Scientist: An isoleucine on a loop of the target offers a binder both its backbone and its side chain. The target is an aminotransferase class III-fold pyridoxal phosphate-dependent enzyme from Paenibacillus, possibly just one domain.

Target sequence: MTNSIWSEEILKQYPNIDIRGIGLIWGLDFSKFEPDIAAEVQKACYERGLIVERVGRHDSVVKVMPPLNISNHNLRRGIDILRESIASVLTLQEEKVVQKI

Starting minibinder: GPLEFTVDGLTVEVEPDGIVAFEAEVTDSDGTEYEVLDAYDADDDDDDVSLLVAEDPTDEASVREFARRAIQHKLLRYELQ

In silico complex, binder last:
């Protein structure tokens, strides 16, 4: 419920990422991308100091459900790392597609 | 060597419907800082963390101990990649 502001910044830039609930847990669904993209985003987050988990039938959903009482500082830090990680992974994906041509 | 870390901060939200969401600030033995974000359904045992369920999700100490074990499990997985 409270993750909508966090995800809106990302979804404006990457409309093919879906917000998805699995049971009562919410996350960013990368199933419209190549199969490894969610794992690459998770790894890029770890390299930048953010540890998040993946869920879903093919582990294609990155969980994004911070507690409502998270500090503003830590919320912004997590959002920034997540955005940078997604950008890094998807920019590399675009480079691979161009090289195929 | 053995995986060592400290939990420098922990924020936990326990929803009436059994969802536990937490954010942790963790420092490993090299001084590298991490922010950990996770959420789970205390009544659902379908993922790896389900074996580490909080004994009493309304008790802060129980939830904090669960969070420490879950963080240790996550860090171990990264060490084995």
């Amino acid at each position: 419920m409270t993750n909508s502001i966090w995800s809106e910044e990302i979804l404006k830039q990457y409309p093919n990422i879906d917000i998805r609930g699995i049971g009562l847990i919410w996350g960013l669904d990368f199933s419209k991308f190549e199969p490894d993209i969610a794992a690459e985003v998770q790894k890029a987050c770890y390299e930048r100091g953010l540890i998040v988990e993946r869920v879903g039938r093919h582990d294609s959903v990155v969980k994004v459900m911070p507690p409502l009482n998270i500090s503003n500082h830590n919320l912004r830090r997590g959002i920034d790392i997540l955005r940078e990680s997604i950008a890094s992974v998807l920019t590399l994906q675009e480079e691979k597609v161009v090289q195929k041509i | 060597g053995p995986l060592e870390f400290t939990v420098d901060g922990l924020t936990v939200e326990v929803e009436p419907d059994g969802i536990v969401a937490f954010e942790a600030e963790v420092t490993d033995s090299d001084g590298t800082e991490y922010e950990v974000l996770d959420a789970y359904d205390a009544d659902d045992d379908d993922d790896d963390v389900s074996l580490l369920v909080a004994e009493d999700p309304t008790d802060e100490a129980s939830v904090r101990e669960f969070a420490r074990r879950a963080i240790q499990h996550k860090l171990l997985r990264y060490e084995l990649q």

How do they meet?

Colleague: Binder strand 4 pairs with the backbone of that isoleucine, I51, while strands 2 and 3 cover target P67 and helix 2 reaches target Y46 and E53. All structures and effects here are computed predictions, judged at the interface, rather than measurements.

Scientist: What does E23R/D38N/D41N/K74N do to the binder?

Colleague: It scores far below the start, our working design, and has no reliable pose. D38 and K74 originally form salt bridges with target K63 and E53, which neutral asparagines cannot keep. E23R also replaces a hydrogen-bond partner of target N74.

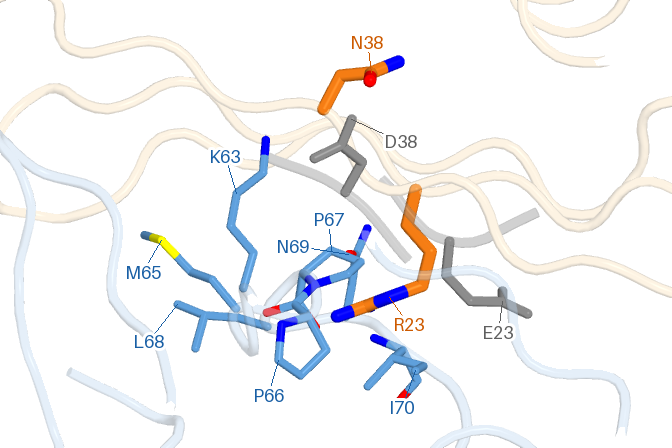
D38N and E23R overlaid on the earlier pose near target K63 and P67, with old side chains gray, new ones orange and target residues blue. Dashes in these pictures mark polar contacts in a single prediction; the text goes by what most predictions agree on, which may be fewer bonds.

Scientist: And E13D/Y34F/V36I/Y78V?

Colleague: Predicted affinity is far lower, and the placement is uncertain. Y34, V36 and Y78 normally surround target I51, and a short valine at 78 may fail to reach it from helix 2.

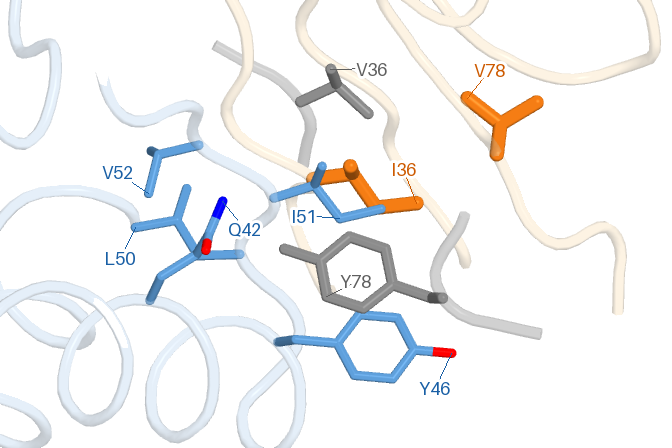
Y78V and V36I overlaid on the earlier pose near target Y46 and I51.

Scientist: What about I19Y/E23S/E25D/E35L?

Colleague: This mutant outperforms the start in silico and becomes the working design. On strand 3, Y19 adds contact with target M65, S23 gives up target N74, and D25 keeps its bonds to target N74 and R77. On strand 4, L35 preserves the backbone pairing, loses a hydrogen bond to target G78, and trades a salt bridge with target R77 for packing. Added nonpolar contact may help, but no substitution is isolated.

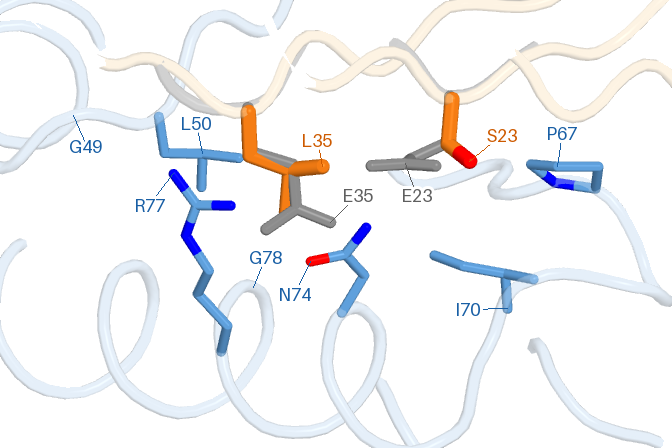
E35L and E23S beside target L50, P67, N74 and R77.

Scientist: From there, Y19H/E33D/L35H/L75I?

Colleague: The predicted effect is strongly negative, with no dependable docking. E33 and L75 only graze the target, so suspicion falls on the polar histidines, which replace packing against target I25 and L50.

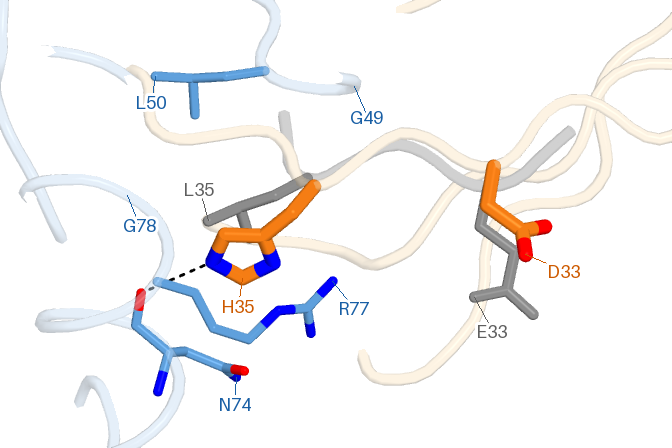
L35H and E33D near target G49, L50 and R77.

Scientist: How does E13W/S23G/Y34F/A39I fare?

Colleague: It is far less likely to bind, by the model, and its position is unresolved. The hydrogen bonds from E13 to target L68 and Y34 to target Y46 depend on groups now removed, and glycine may loosen strand 3.

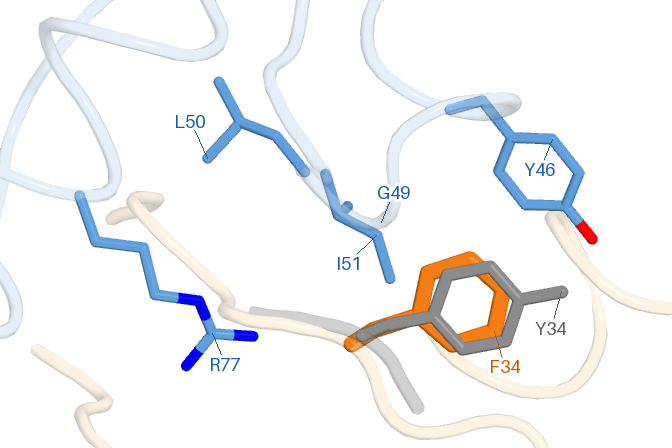
Y34F beside target Y46, G49 and I51.

Scientist: And L35Y/L37S/Y40K/Y78F?

Colleague: It scores far below the working design, without a trustworthy pose. L35 and L37 pair with the target backbone and rest against target L50. A small, polar serine at 37 plausibly leaves that patch uncovered.

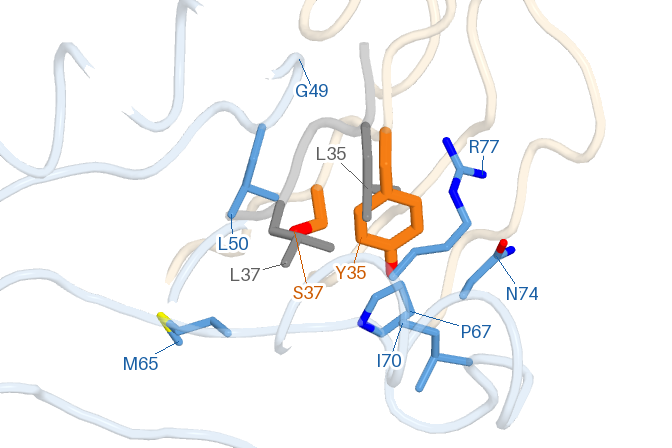
L35Y and L37S around target L50 and I70.

Scientist: What comes of E33I/A39E/Y40W/R77T?

Colleague: Predicted affinity is much lower, and no clear complex emerges. Threonine cannot reproduce binder R77's salt bridge to target E53, and larger residues at 39 and 40 may crowd strand 4 near target K63.

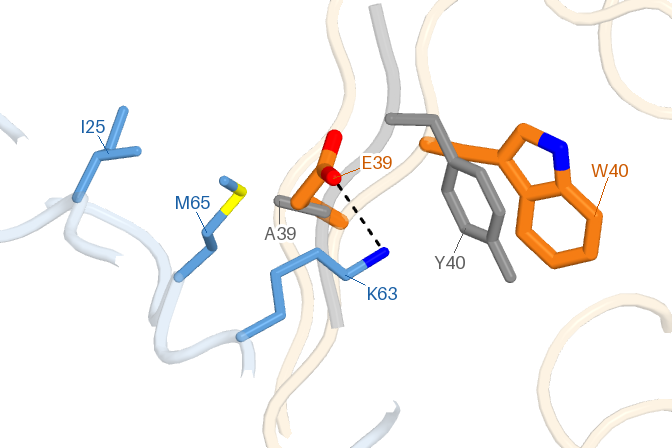
A39E and Y40W near target I25, K63 and M65.

Scientist: What about D8E/T11V/Y34F/S50A?

Colleague: The predicted effect is positive, making this the working design. V11 on strand 2 keeps threonine's contacts with target P67 and N69. F34 loses the hydrogen bond to target Y46 but still lies against target Y46, G49 and I51. Positions 8 and 50 make no lasting target contact. The contacts don't explain the gain, and Y34F also appears in two losing mutants.

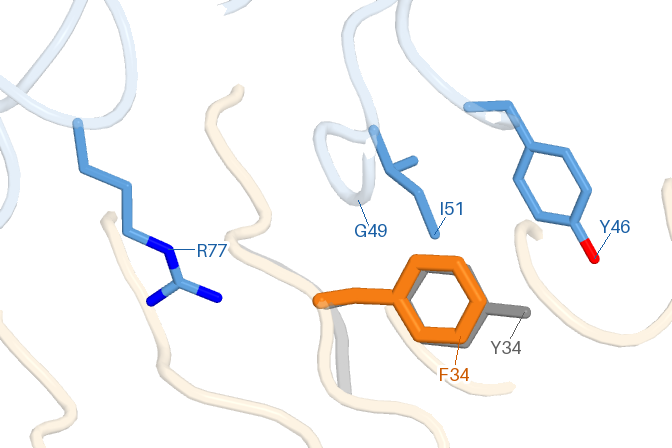
Y34F with target Y46, G49, I51 and R77.

Scientist: On that background, D25E/E33A/L35Q/Y78F?

Colleague: It underperforms badly in silico and cannot be placed reliably. Glutamine puts a polar group where L35 meets target L50, and lengthening D25 may disturb its bonds to target N74 and R77, although glutamate makes both in the starting design.

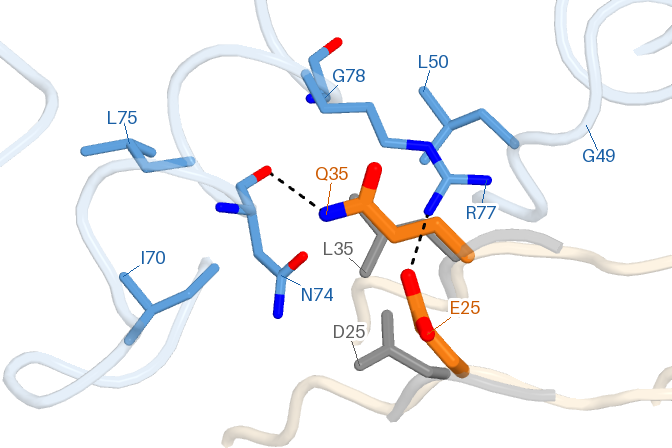
L35Q and D25E near target L50, N74 and R77.

Scientist: And Y19F/E33D/V36A/L37R?

Colleague: Binding is much less likely, by the model, with no settled pose. V36A trims a side chain touching target I51, while L37R probably forces a charge against the target's nonpolar L50 and V52.

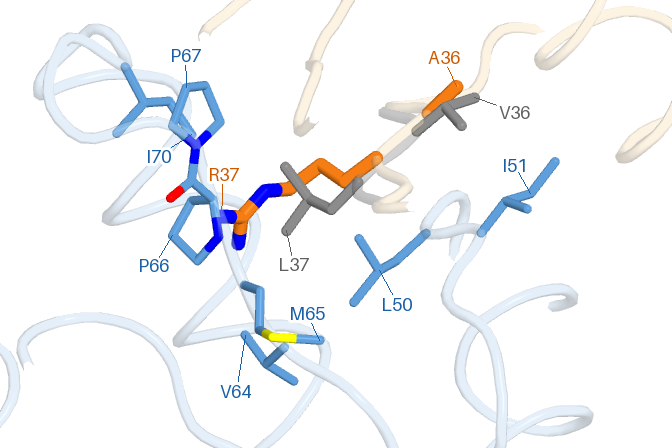
L37R and V36A overlaid on the earlier pose near target L50, I51 and P66.

Scientist: How about E13Y/Y19M/S23Y/E33Q?

Colleague: It scores far below the working design. The new tyrosines add contacts with target N69 and N74, but residue 19 shifts from target I25 to L24. D25 and L35 lose target N74, and L37 loses target L50, suggesting that the added bulk displaces existing contacts.

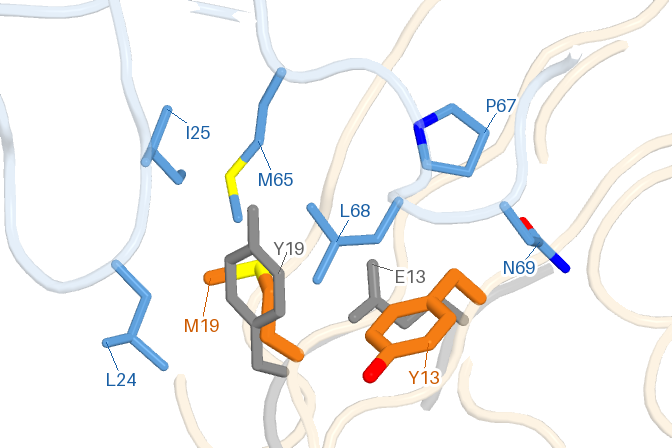
E13Y and Y19M near target L24, I25, P67 and N69.

Scientist: What does Y19F/A21L/F34I/A39Q do?

Colleague: The predicted effect is large and negative. L21 and Q39 reach target M65, but F19 lets go of target I25, I34 keeps only target I51, and D38 loses its salt bridge to target K63. Position 34 may need a ring to span across to target Y46.

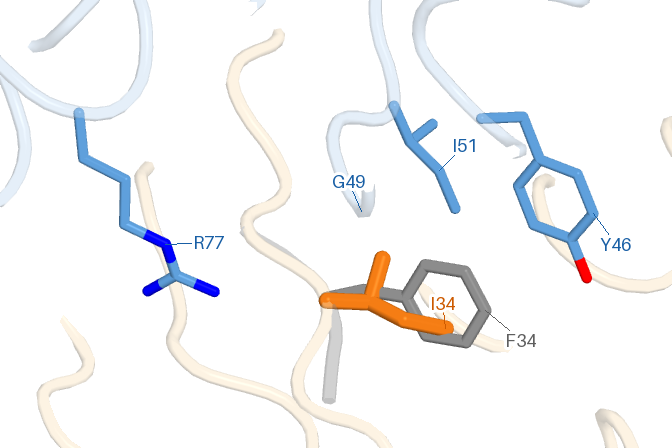
F34I beside target Y46, G49 and I51.

Scientist: And A21E/E33D/K74F/Y78R?

Colleague: Predicted affinity is far lower. On helix 2, F74 retains its packing but has no salt bridge to target E53, while R78 still touches target Y46. E21 brings a charge against the target's nonpolar M65 and P67, which is probably costly.

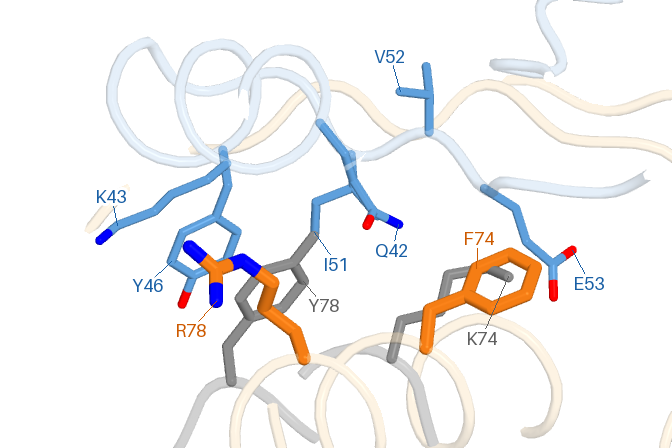
K74F and Y78R near target Y46, I51 and E53.

Scientist: What about A21R/D38Q/K74H/Y78S?

Colleague: This mutant greatly underperforms in silico. The salt bridges from D38 to target K63 and K74 to target E53 both disappear. R21 leaves target P67 for I25 and M65, perhaps displacing binder Y19, which loses its own contact there.

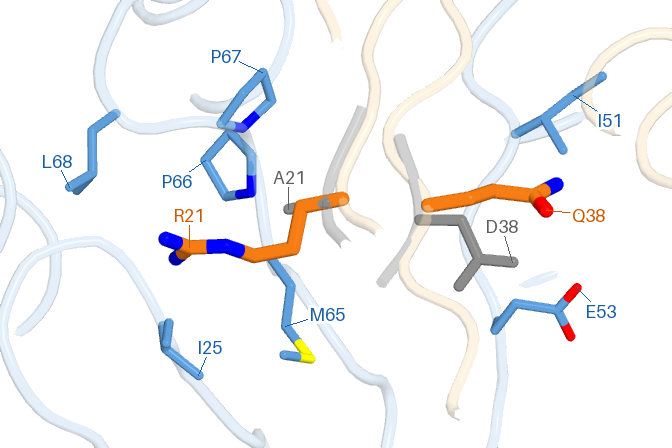
A21R and D38Q near target I25, E53, M65 and P67.

Scientist: How does Y19A/D25L/L35M/L37Y compare?

Colleague: It scores far below the working design, and its docking is uncertain. Leucine cannot make D25's polar bonds to target N74 and R77, alanine probably falls short of target I25, and tyrosine may be too large beside target L50.

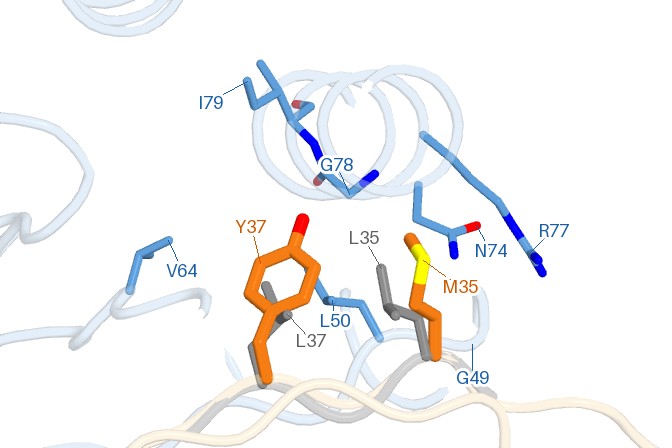
L37Y and L35M near target L50, N74 and R77.

Scientist: And V11M/E13W/Y19L/E33S?

Colleague: Predicted affinity is lower. M11 loses target P67, and W13 touches target N69 but gives up the hydrogen bond to target L68. L19 still meets target I25. Binder V12 gains a backbone bond to target N69, apparently too little to offset the losses on strand 2.

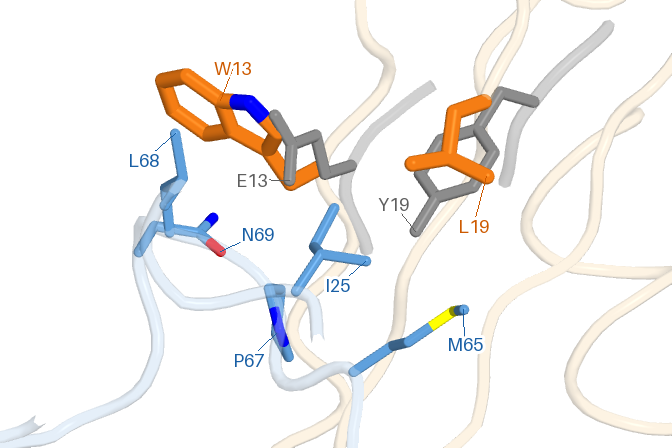
E13W and Y19L near target I25, P67, L68 and N69.

Scientist: What comes of S29E/F34W/D47S/K74L?

Colleague: It is less likely to bind, by the model. W34 adds a hydrogen bond to the backbone of target Y46, and binder Y40 and Y78 gain others, while positions 29 and 47 stay off the interface. However, L74 has no salt bridge to target E53, D25 loses its bond to target N74, and L37 leaves target V52. Those losses may outweigh the gains.

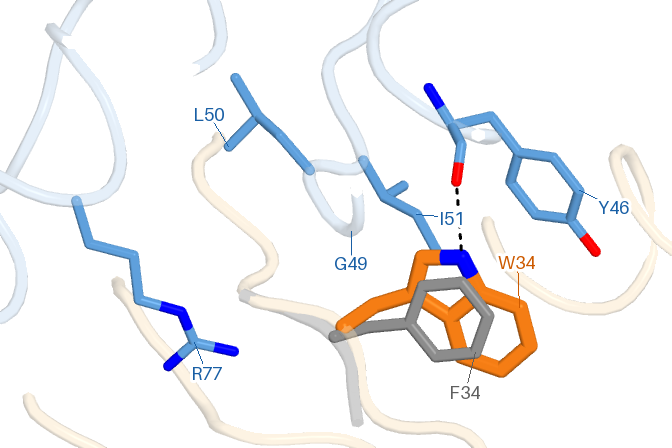
F34W beside target Y46, G49 and I51.

Scientist: And E13D/A21G/F34W/R77F?

Colleague: The predicted effect is strongly negative. D13 keeps glutamate's contacts, and W34 again bonds to target Y46. But G21 scarcely reaches target P67, F77 forfeits the salt bridge to target E53, and D25 and L37 suffer the same losses as in the previous mutant. Any of these could contribute.

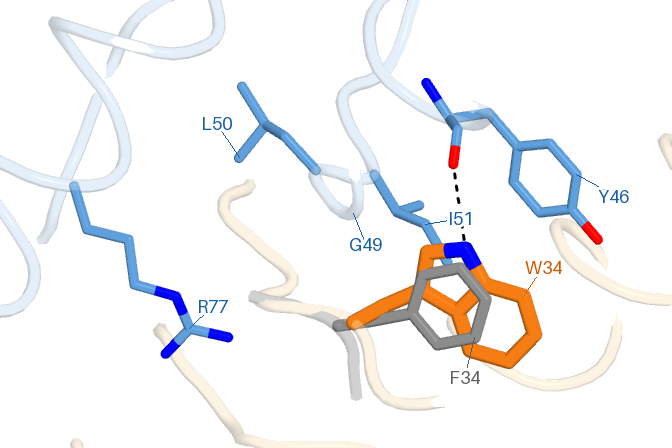
F34W with target Y46, L50, I51 and R77.

Scientist: Which design is best overall?

Colleague: The one combining I19Y/E23S/E25D/E35L with D8E/T11V/Y34F/S50A. Its predicted affinity is far higher than the start's, and its interface is modelled with confidence.

Final sequence: GPLEFTVEGLVVEVEPDGYVAFSADVTDSDGTEFLVLDAYDADDDDDDVALLVAEDPTDEASVREFARRAIQHKLLRYELQ

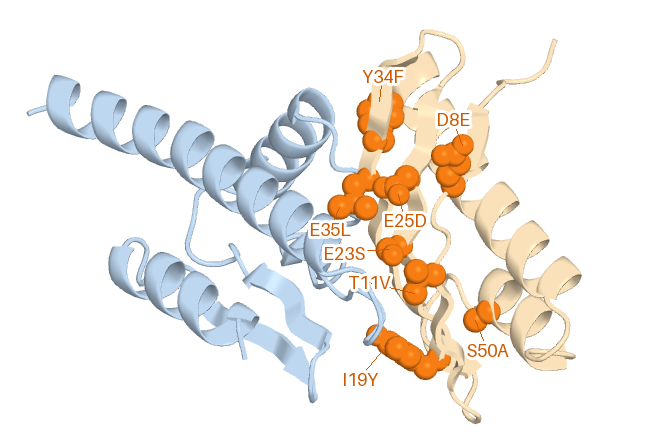
The final complex, with the target pale blue, the binder pale orange and side chains that differ from the start as orange spheres.

Scientist: So what does this target want from a binder?

Colleague: The predictions favor a strand whose backbone bonds to target G49, I51 and K63 through binder positions 35, 37 and 39. Along it, they favor nonpolar side chains: F34 against target Y46, V36 on target I51, and leucines at 35 and 37 on target L50. Small residues at 21 and 23 and valine at 11 suit target P67, while Y19 covers target I25.

Around that core, they favor polar partners: E13 for the backbone of target L68, D25 for target N74 and R77, D38 for target K63, and binder K74 and R77 for target E53. Because the substitutions come in groups, each preference is an inference. Still, the predictions argue against removing those salt bridges, putting polar residues at 37, or crowding positions 21 and 39, even when new contacts appear.